The target was the bacterial transcriptional repressor NrdR.

Target sequence: MRCPMCGLDDDKVVESRPAENGNAIRRRRECLGCHFRFTTFERSEGALRVLKRSGEREPFLREKVEGGLRAACKNRPITEADLERLVDELEQKVRAKGSLIQSSEIGVLILEGLAQLDQVAYMRFASVYKDFTGLADFQREVMMLEKTTQPKHRRRRKDDV

Starting minibinder sequence: MSSKEKKEEAKKAKRKKANKRRLKFLIRLHKMLIREGAPKSLINLVRLMLEGAEERMEKVAQI

Predicted complex (target, then binder):
Amino acid sequence: MRCPMCGLDDDKVVESRPAENGNAIRRRRECLGCHFRFTTFERSEGALRVLKRSGEREPFLREKVEGGLRAACKNRPITEADLERLVDELEQKVRAKGSLIQSSEIGVLILEGLAQLDQVAYMRFASVYKDFTGLADFQREVMMLEKTTQPKHRRRRKDDV
Amino acid sequence: MSSKEKKEEAKKAKRKKANKRRLKFLIRLHKMLIREGAPKSLINLVRLMLEGAEERMEKVAQI
Repeated sequence: MRCPMCGLDDDKVVESRPAENGNAIRRRRECLGCHFRFTTFERSEGALRVLKRSGEREPFLREKVEGGLRAACKNRPITEADLERLVDELEQKVRAKGSLIQSSEIGVLILEGLAQLDQVAYMRFASVYKDFTGLADFQREVMMLEKTTQPKHRRRRKDDV
Repeated sequence: MSSKEKKEEAKKAKRKKANKRRLKFLIRLHKMLIREGAPKSLINLVRLMLEGAEERMEKVAQI
């Protein structure tokens, strides 16, 4: 595996254990060049399936999620690092759900992440994902977004849940 | 054309129809907000939602 510190593709595995309820192998690796230690996960390809609204089952493809998120975030003040972190966190949550996840669950996870990252990207994604057909859909979503992004300058009066 | 290919073409056509409808809705929403004198922040939000909407709708719809 290529070392994330120095780039040398020469390492040894120092520990292995099951992860993600047995659906992955977590390996601790040490670079033979710079001795940096890092963690990798090994998964079978195509093990996770997505249940679409149509009833069809498809492999989970990180590239589809990443492509949709990039399109939602276009021309927004969002760094590549922020976007990659969001995609990594989403994939981790999706794979922790087991071997089958509904596309509706993926959409909810995406919207939760976007709400904390950029409100315009959130609304862009929501308008497609929730299939807005009228003003009421738009208004409801703006109100939902306001609830999930409560002002941080509020004093400790009460949690806003 | 195989049965699988006919099904895939039907799915693509359905997505294109839905994306056209969604785009028309956003355009009408933007015009309506302007006409009704909605807050500038809402008008700007919908304007930003319209930027690159066609390509974005296709990619998001496939998730």

All structures and binding outcomes described here were computed, and none came from measurement.

## Trial 1: M49->Y

The replacement M49->Y, in the binder's second helix, scored far below the starting design, which remained the reference. M49 had rested against target M123 and R124, whereas the variant could not be placed reliably on the target. A rigid aromatic ring may have been unable to fit where flexible methionine did.

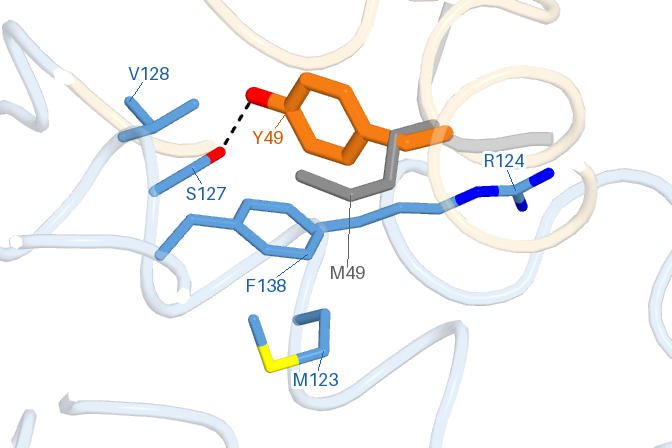
M49->Y near target M123, R124, S127, V128 and F138, with the old side chain gray, the new one orange and target residues blue. Each close-up shows one of several predicted models, with close polar atoms joined by dashes; the text follows the consensus of the predictions, so the two can differ.

## Trial 2: F25->L, L42->I and L45->F

Combining F25->L in the first helix with L42->I and L45->F in the second was predicted to be very harmful. L25 kept the contacts with target F132, T133 and G134 and added L135 and F138. However, binder positions 42, 45 and 46 lost target F138, which now met binder L26 and M49. This rearranged hydrophobic packing may explain the loss, although no replacement was isolated.

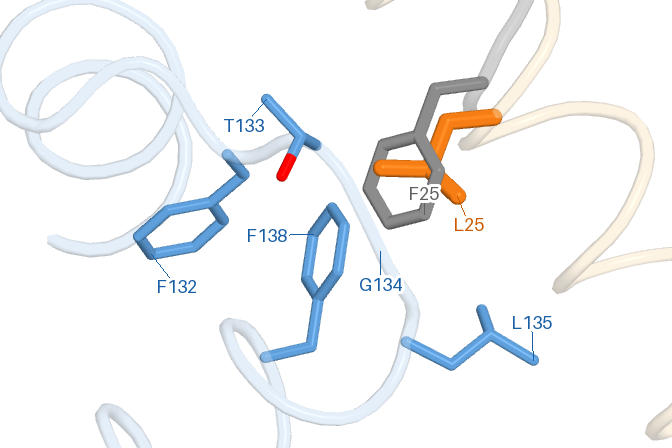
F25->L with target F132, T133, G134, L135 and F138.

## Trial 3: L29->Y, L45->W and L48->E

With L29->Y in the first helix and L45->W and L48->E in the second, the design was expected to be a much weaker binder. The leucines had together covered target V120, M123 and F138, and no dependable complex emerged without them. The larger rings may have crowded this nonpolar patch.

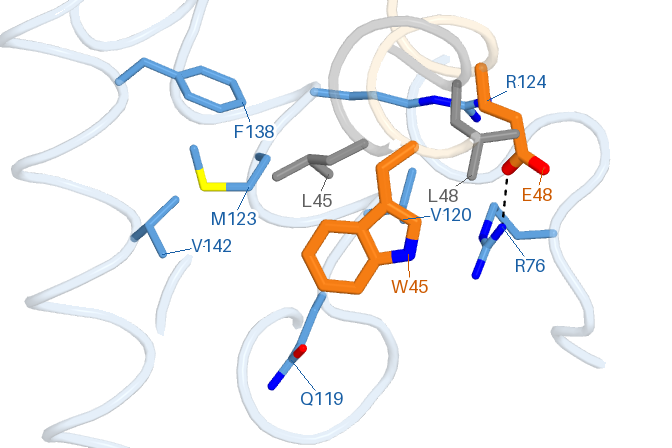
L45->W and L48->E with target R76, V120, M123, R124 and F138.

## Trial 4: A61->S

A61->S, in the third helix, scored above the reference and was carried forward. Alanine and serine both only grazed target V128, so the contacts did not explain why an added hydroxyl was favored.

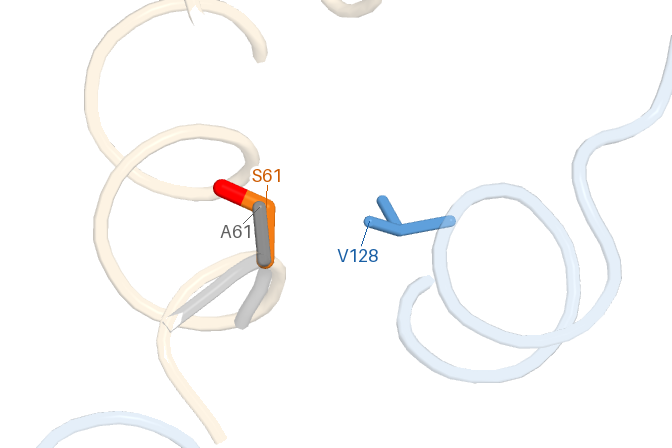
A61->S beside target V128.

## Trial 5: G52->N, R56->Y and Q62->R

The loop replacement G52->N, with R56->Y and Q62->R in the third helix, was predicted to be advantageous, and this design became the reference. Where glycine had made no lasting contact, N52 hydrogen-bonded to the backbone of target A71 and touched K74. Y56 lost arginine's hydrogen bond to target A71 but still lay against A71, A72 and R124, and also reached V128. Its neutral ring plausibly relieved repulsion from the positive R124.

Binder R62 kept a backbone hydrogen bond to target K52 and added one to K64, while binder E55 gained contact with target A71 and a salt bridge to K74. This trial alone could not apportion the benefit.

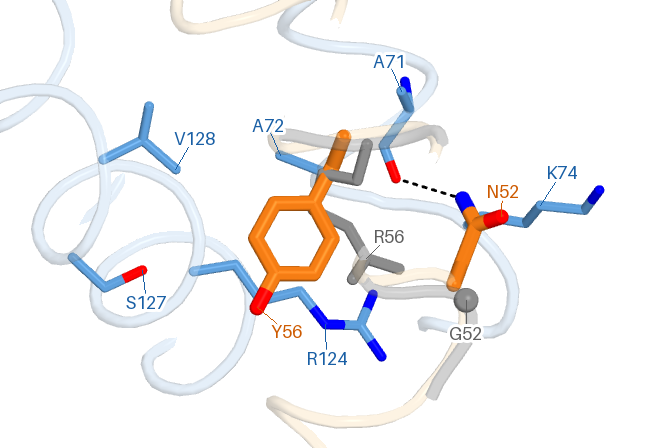
R56->Y and G52->N with target A71, A72, K74, R124 and V128.

## Trial 6: V46->A, L48->D and E54->P

V46->A and L48->D in the second helix, with E54->P in the third, scored level with the reference and were not retained. A46 lost target F138, but binder L33 and M49 picked it up. D48 preserved the contact with target V120 and the backbone hydrogen bond to R124, adding a salt bridge to R76. Position 54 had no stable target partner in either form. Gains and losses may have cancelled.

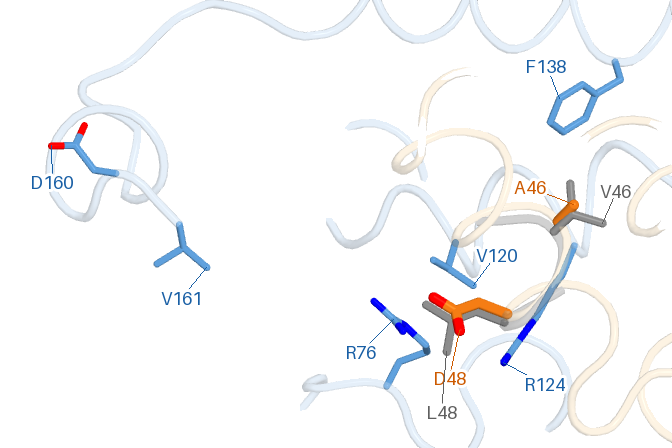
L48->D and V46->A with target R76, V120, R124 and F138.

## Trial 7: Y56->R

The reversion Y56->R was predicted to be severely damaging. Tyrosine had lain across target A71, A72, R124 and V128, and with arginine the binding mode became uncertain. This single replacement supported a preference for a neutral ring beside target R124. Earlier designs had docked with R56, however, so the size of the penalty apparently depended on the surrounding binder sequence.

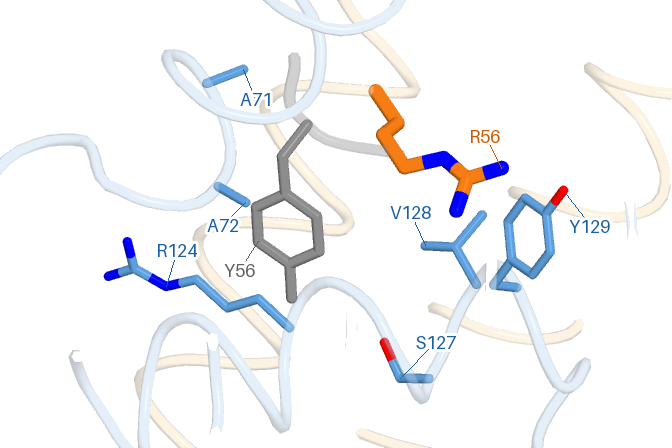
Y56->R overlaid on the reference pose, with target A71, A72, R124 and V128.

## Trial 8: K7->I, L45->V and I63->V

Together, K7->I, L45->V and I63->V were predicted to be tolerated without benefit, leaving the reference unchanged. Position 7, in the first helix, made no persistent target contact either way. The shorter V45 held target M123 but lost V120 and F138, while terminal V63 retained isoleucine's contacts with target K52, V65, F125 and Y129. Binder K11, E51 and N52 each lost a polar interaction, perhaps partly offset by V60 reaching target Y129.

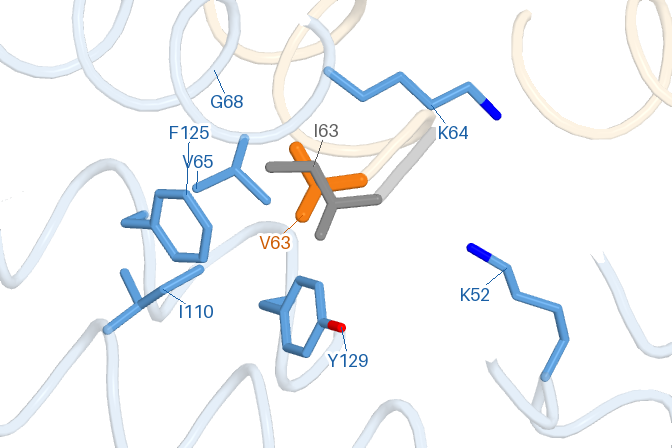
I63->V with target K52, V65, F125 and Y129.

## Trial 9: N19->K, R21->L and L48->W

N19->K and R21->L in the first helix, joined by L48->W, were expected to hurt greatly. Previously, N19 had brushed target V128, R21 had paired with target D131, and L48 had covered target V120. The variant had no convincing docked arrangement. Tryptophan's bulk was a possible cause, but it was not tested separately.

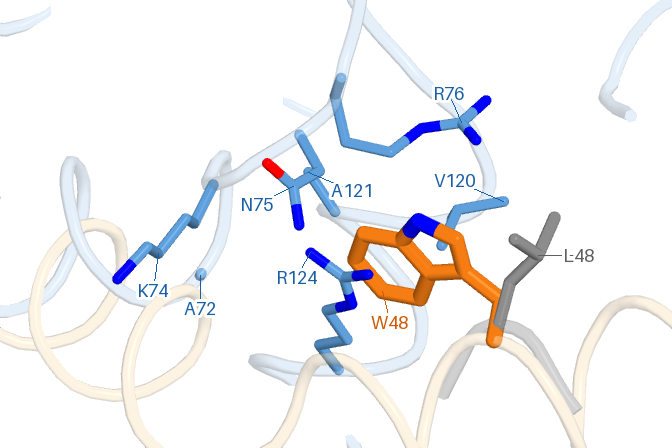
L48->W overlaid on the reference pose, with target N75, R76, V120 and R124.

## Trial 10: R21->Q

On its own, R21->Q was predicted to be harmless but no improvement, and it was not kept. Glutamine gave up the salt bridge to target D131 and formed nothing lasting in its place. That bridge therefore appeared dispensable, perhaps because binder R22 also paired with D131.

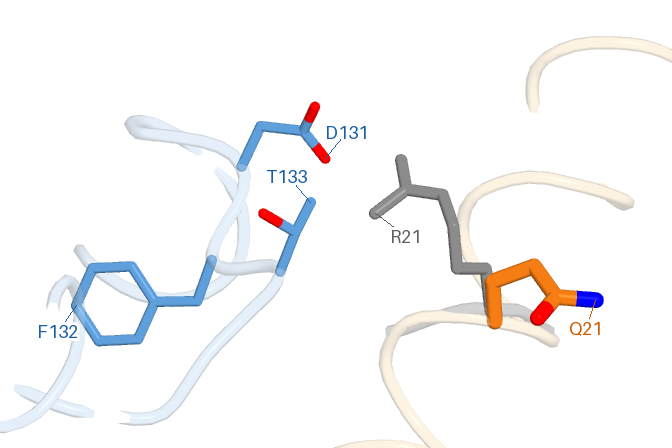
R21->Q with target D131, F132 and T133.

## Trial 11: L48->E, N52->G and R62->M

A variant carrying L48->E, N52->G and R62->M scored about the same as the reference, which stood. E48 kept leucine's contacts and added a salt bridge to target R76, whereas G52 lost target A71 and K74. M62 maintained the backbone hydrogen bonds to target K52 and K64, which evidently did not require arginine. Either N52 contributed little or the other replacements compensated for it.

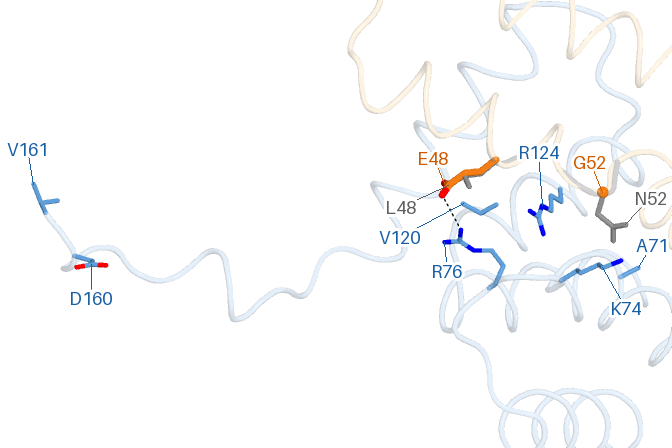
L48->E and N52->G with target A71, K74, R76, V120 and R124.

## Trial 12: R22->H, E55->H and Y56->H

Introducing R22->H, E55->H and Y56->H put the design far below the reference. R22 and E55 had formed salt bridges with target D131 and K74, respectively, and Y56 had covered the surface beside target R124. No trustworthy complex was predicted. Histidine, mostly neutral and smaller than tyrosine, probably reproduced these roles poorly, although the individual effects were unresolved.

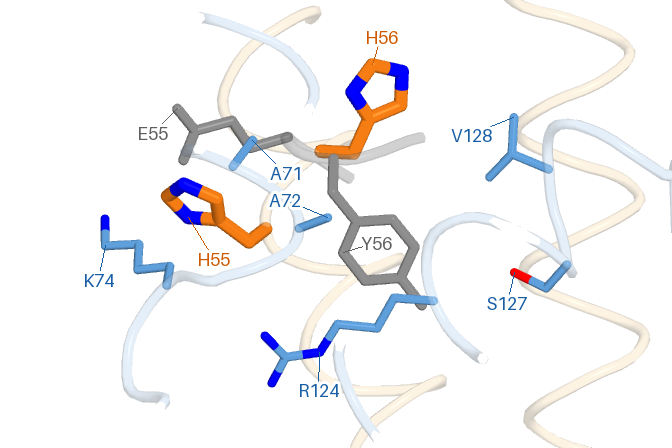
Y56->H and E55->H overlaid on the reference pose, with target A71, A72, K74, R124 and V128.

## Trial 13: L48->S

L48->S was expected neither to help nor to hurt, and was not adopted. Like leucine, serine touched target V120 and made a backbone hydrogen bond to R124. As the acidic replacements had suggested, this position did not seem to need a large hydrophobic side chain.

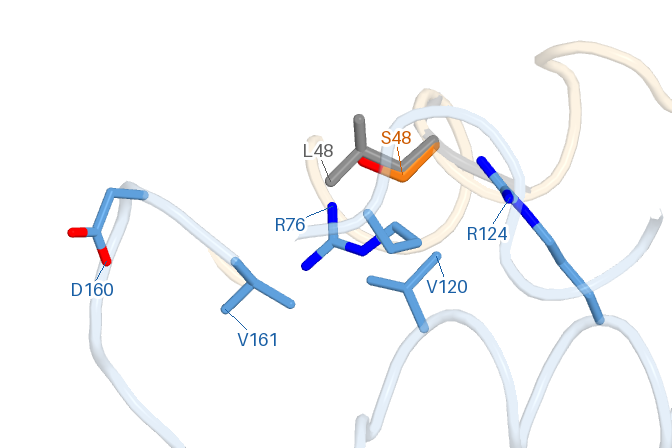
L48->S with target R76, V120 and R124.

## Trial 14: E51->I, Y56->Q and S61->N

The loop replacement E51->I, combined with Y56->Q and S61->N, was predicted to be highly damaging. E51 had formed a salt bridge with target R124, Y56 had leaned on that same residue, and S61 had skimmed target V128. The variant's position on the target was unresolved, possibly because R124 lost its acidic and aromatic partners at once.

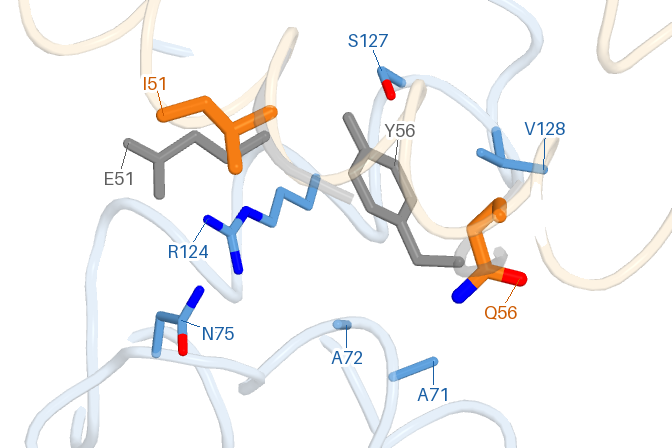
Y56->Q and E51->I overlaid on the reference pose, with target A71, A72, N75, R124 and V128.

## Trial 15: R62->K

R62->K, at the end of the third helix, scored on a par with the reference and did not displace it. Lysine kept the positive charge and the backbone hydrogen bond to target K64 but lost the one to K52, which thus seemed nonessential.

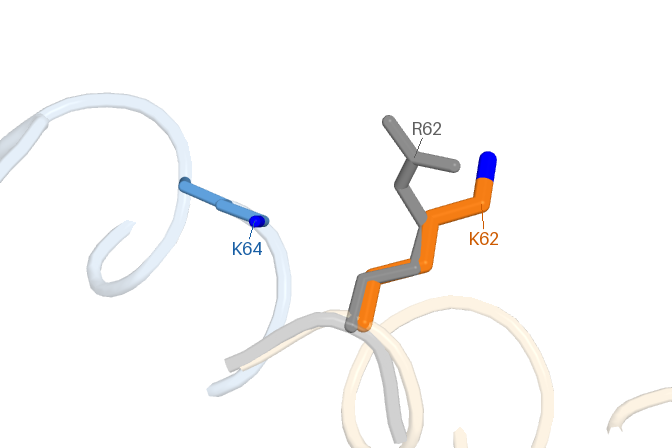
R62->K beside target K64.

## Trial 16: N19->M, R21->K and R22->A

With N19->M, R21->K and R22->A in the first helix, the design was expected to be a weaker binder than the reference. None of the new residues engaged the target consistently, so this segment lost both its contact with target V128 and its salt bridges to D131. The bridges from binder K11 to target E58 and from binder E51 to target R124 also disappeared. Compared with R21->Q, this suggested that D131 benefited from at least one positive partner, although R22 was never replaced alone.

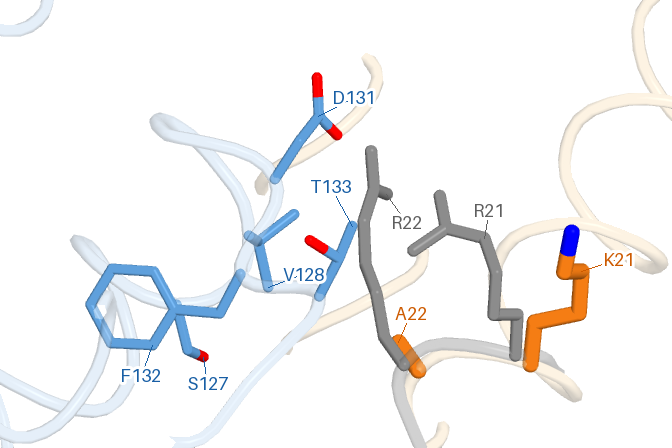
R22->A and R21->K with target V128, D131, F132 and T133.

## The final design and the target's preferences

The best design was the reference established in trial 5, carrying A61->S, G52->N, R56->Y and Q62->R. It scored far above the start, and its interface was predicted with confidence.

Final sequence: MSSKEKKEEAKKAKRKKANKRRLKFLIRLHKMLIREGAPKSLINLVRLMLENAEEYMEKVSRI

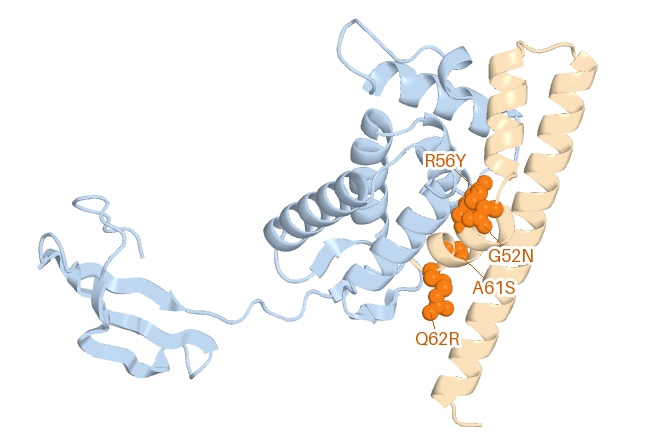
The final complex, with the target pale blue, the binder pale orange and side chains differing from the start as orange spheres.

The predictions favored a hydrophobic binder face, with F25, L29, M32, L42, L45, V46 and M49 covering target V120, M123 and the stretch from F132 to F138, and with binder V60 and I63 against target F125. The clearest preferences were for flexible methionine over tyrosine at binder position 49 and neutral, aromatic tyrosine over arginine at 56. Serine was preferred to alanine at 61 for no evident reason. Complementary charges surrounded this face, with binder R22, E51 and E55 meeting target D131, R124 and K74, respectively, though their value was tested only in combinations.

Binder position 21 accepted glutamine, 48 accepted small or acidic residues, and 62 accepted lysine or methionine. The predictions argued against combinations that put larger aromatic residues at 29, 45 or 48, removed Y56, or left target D131 without a positive partner.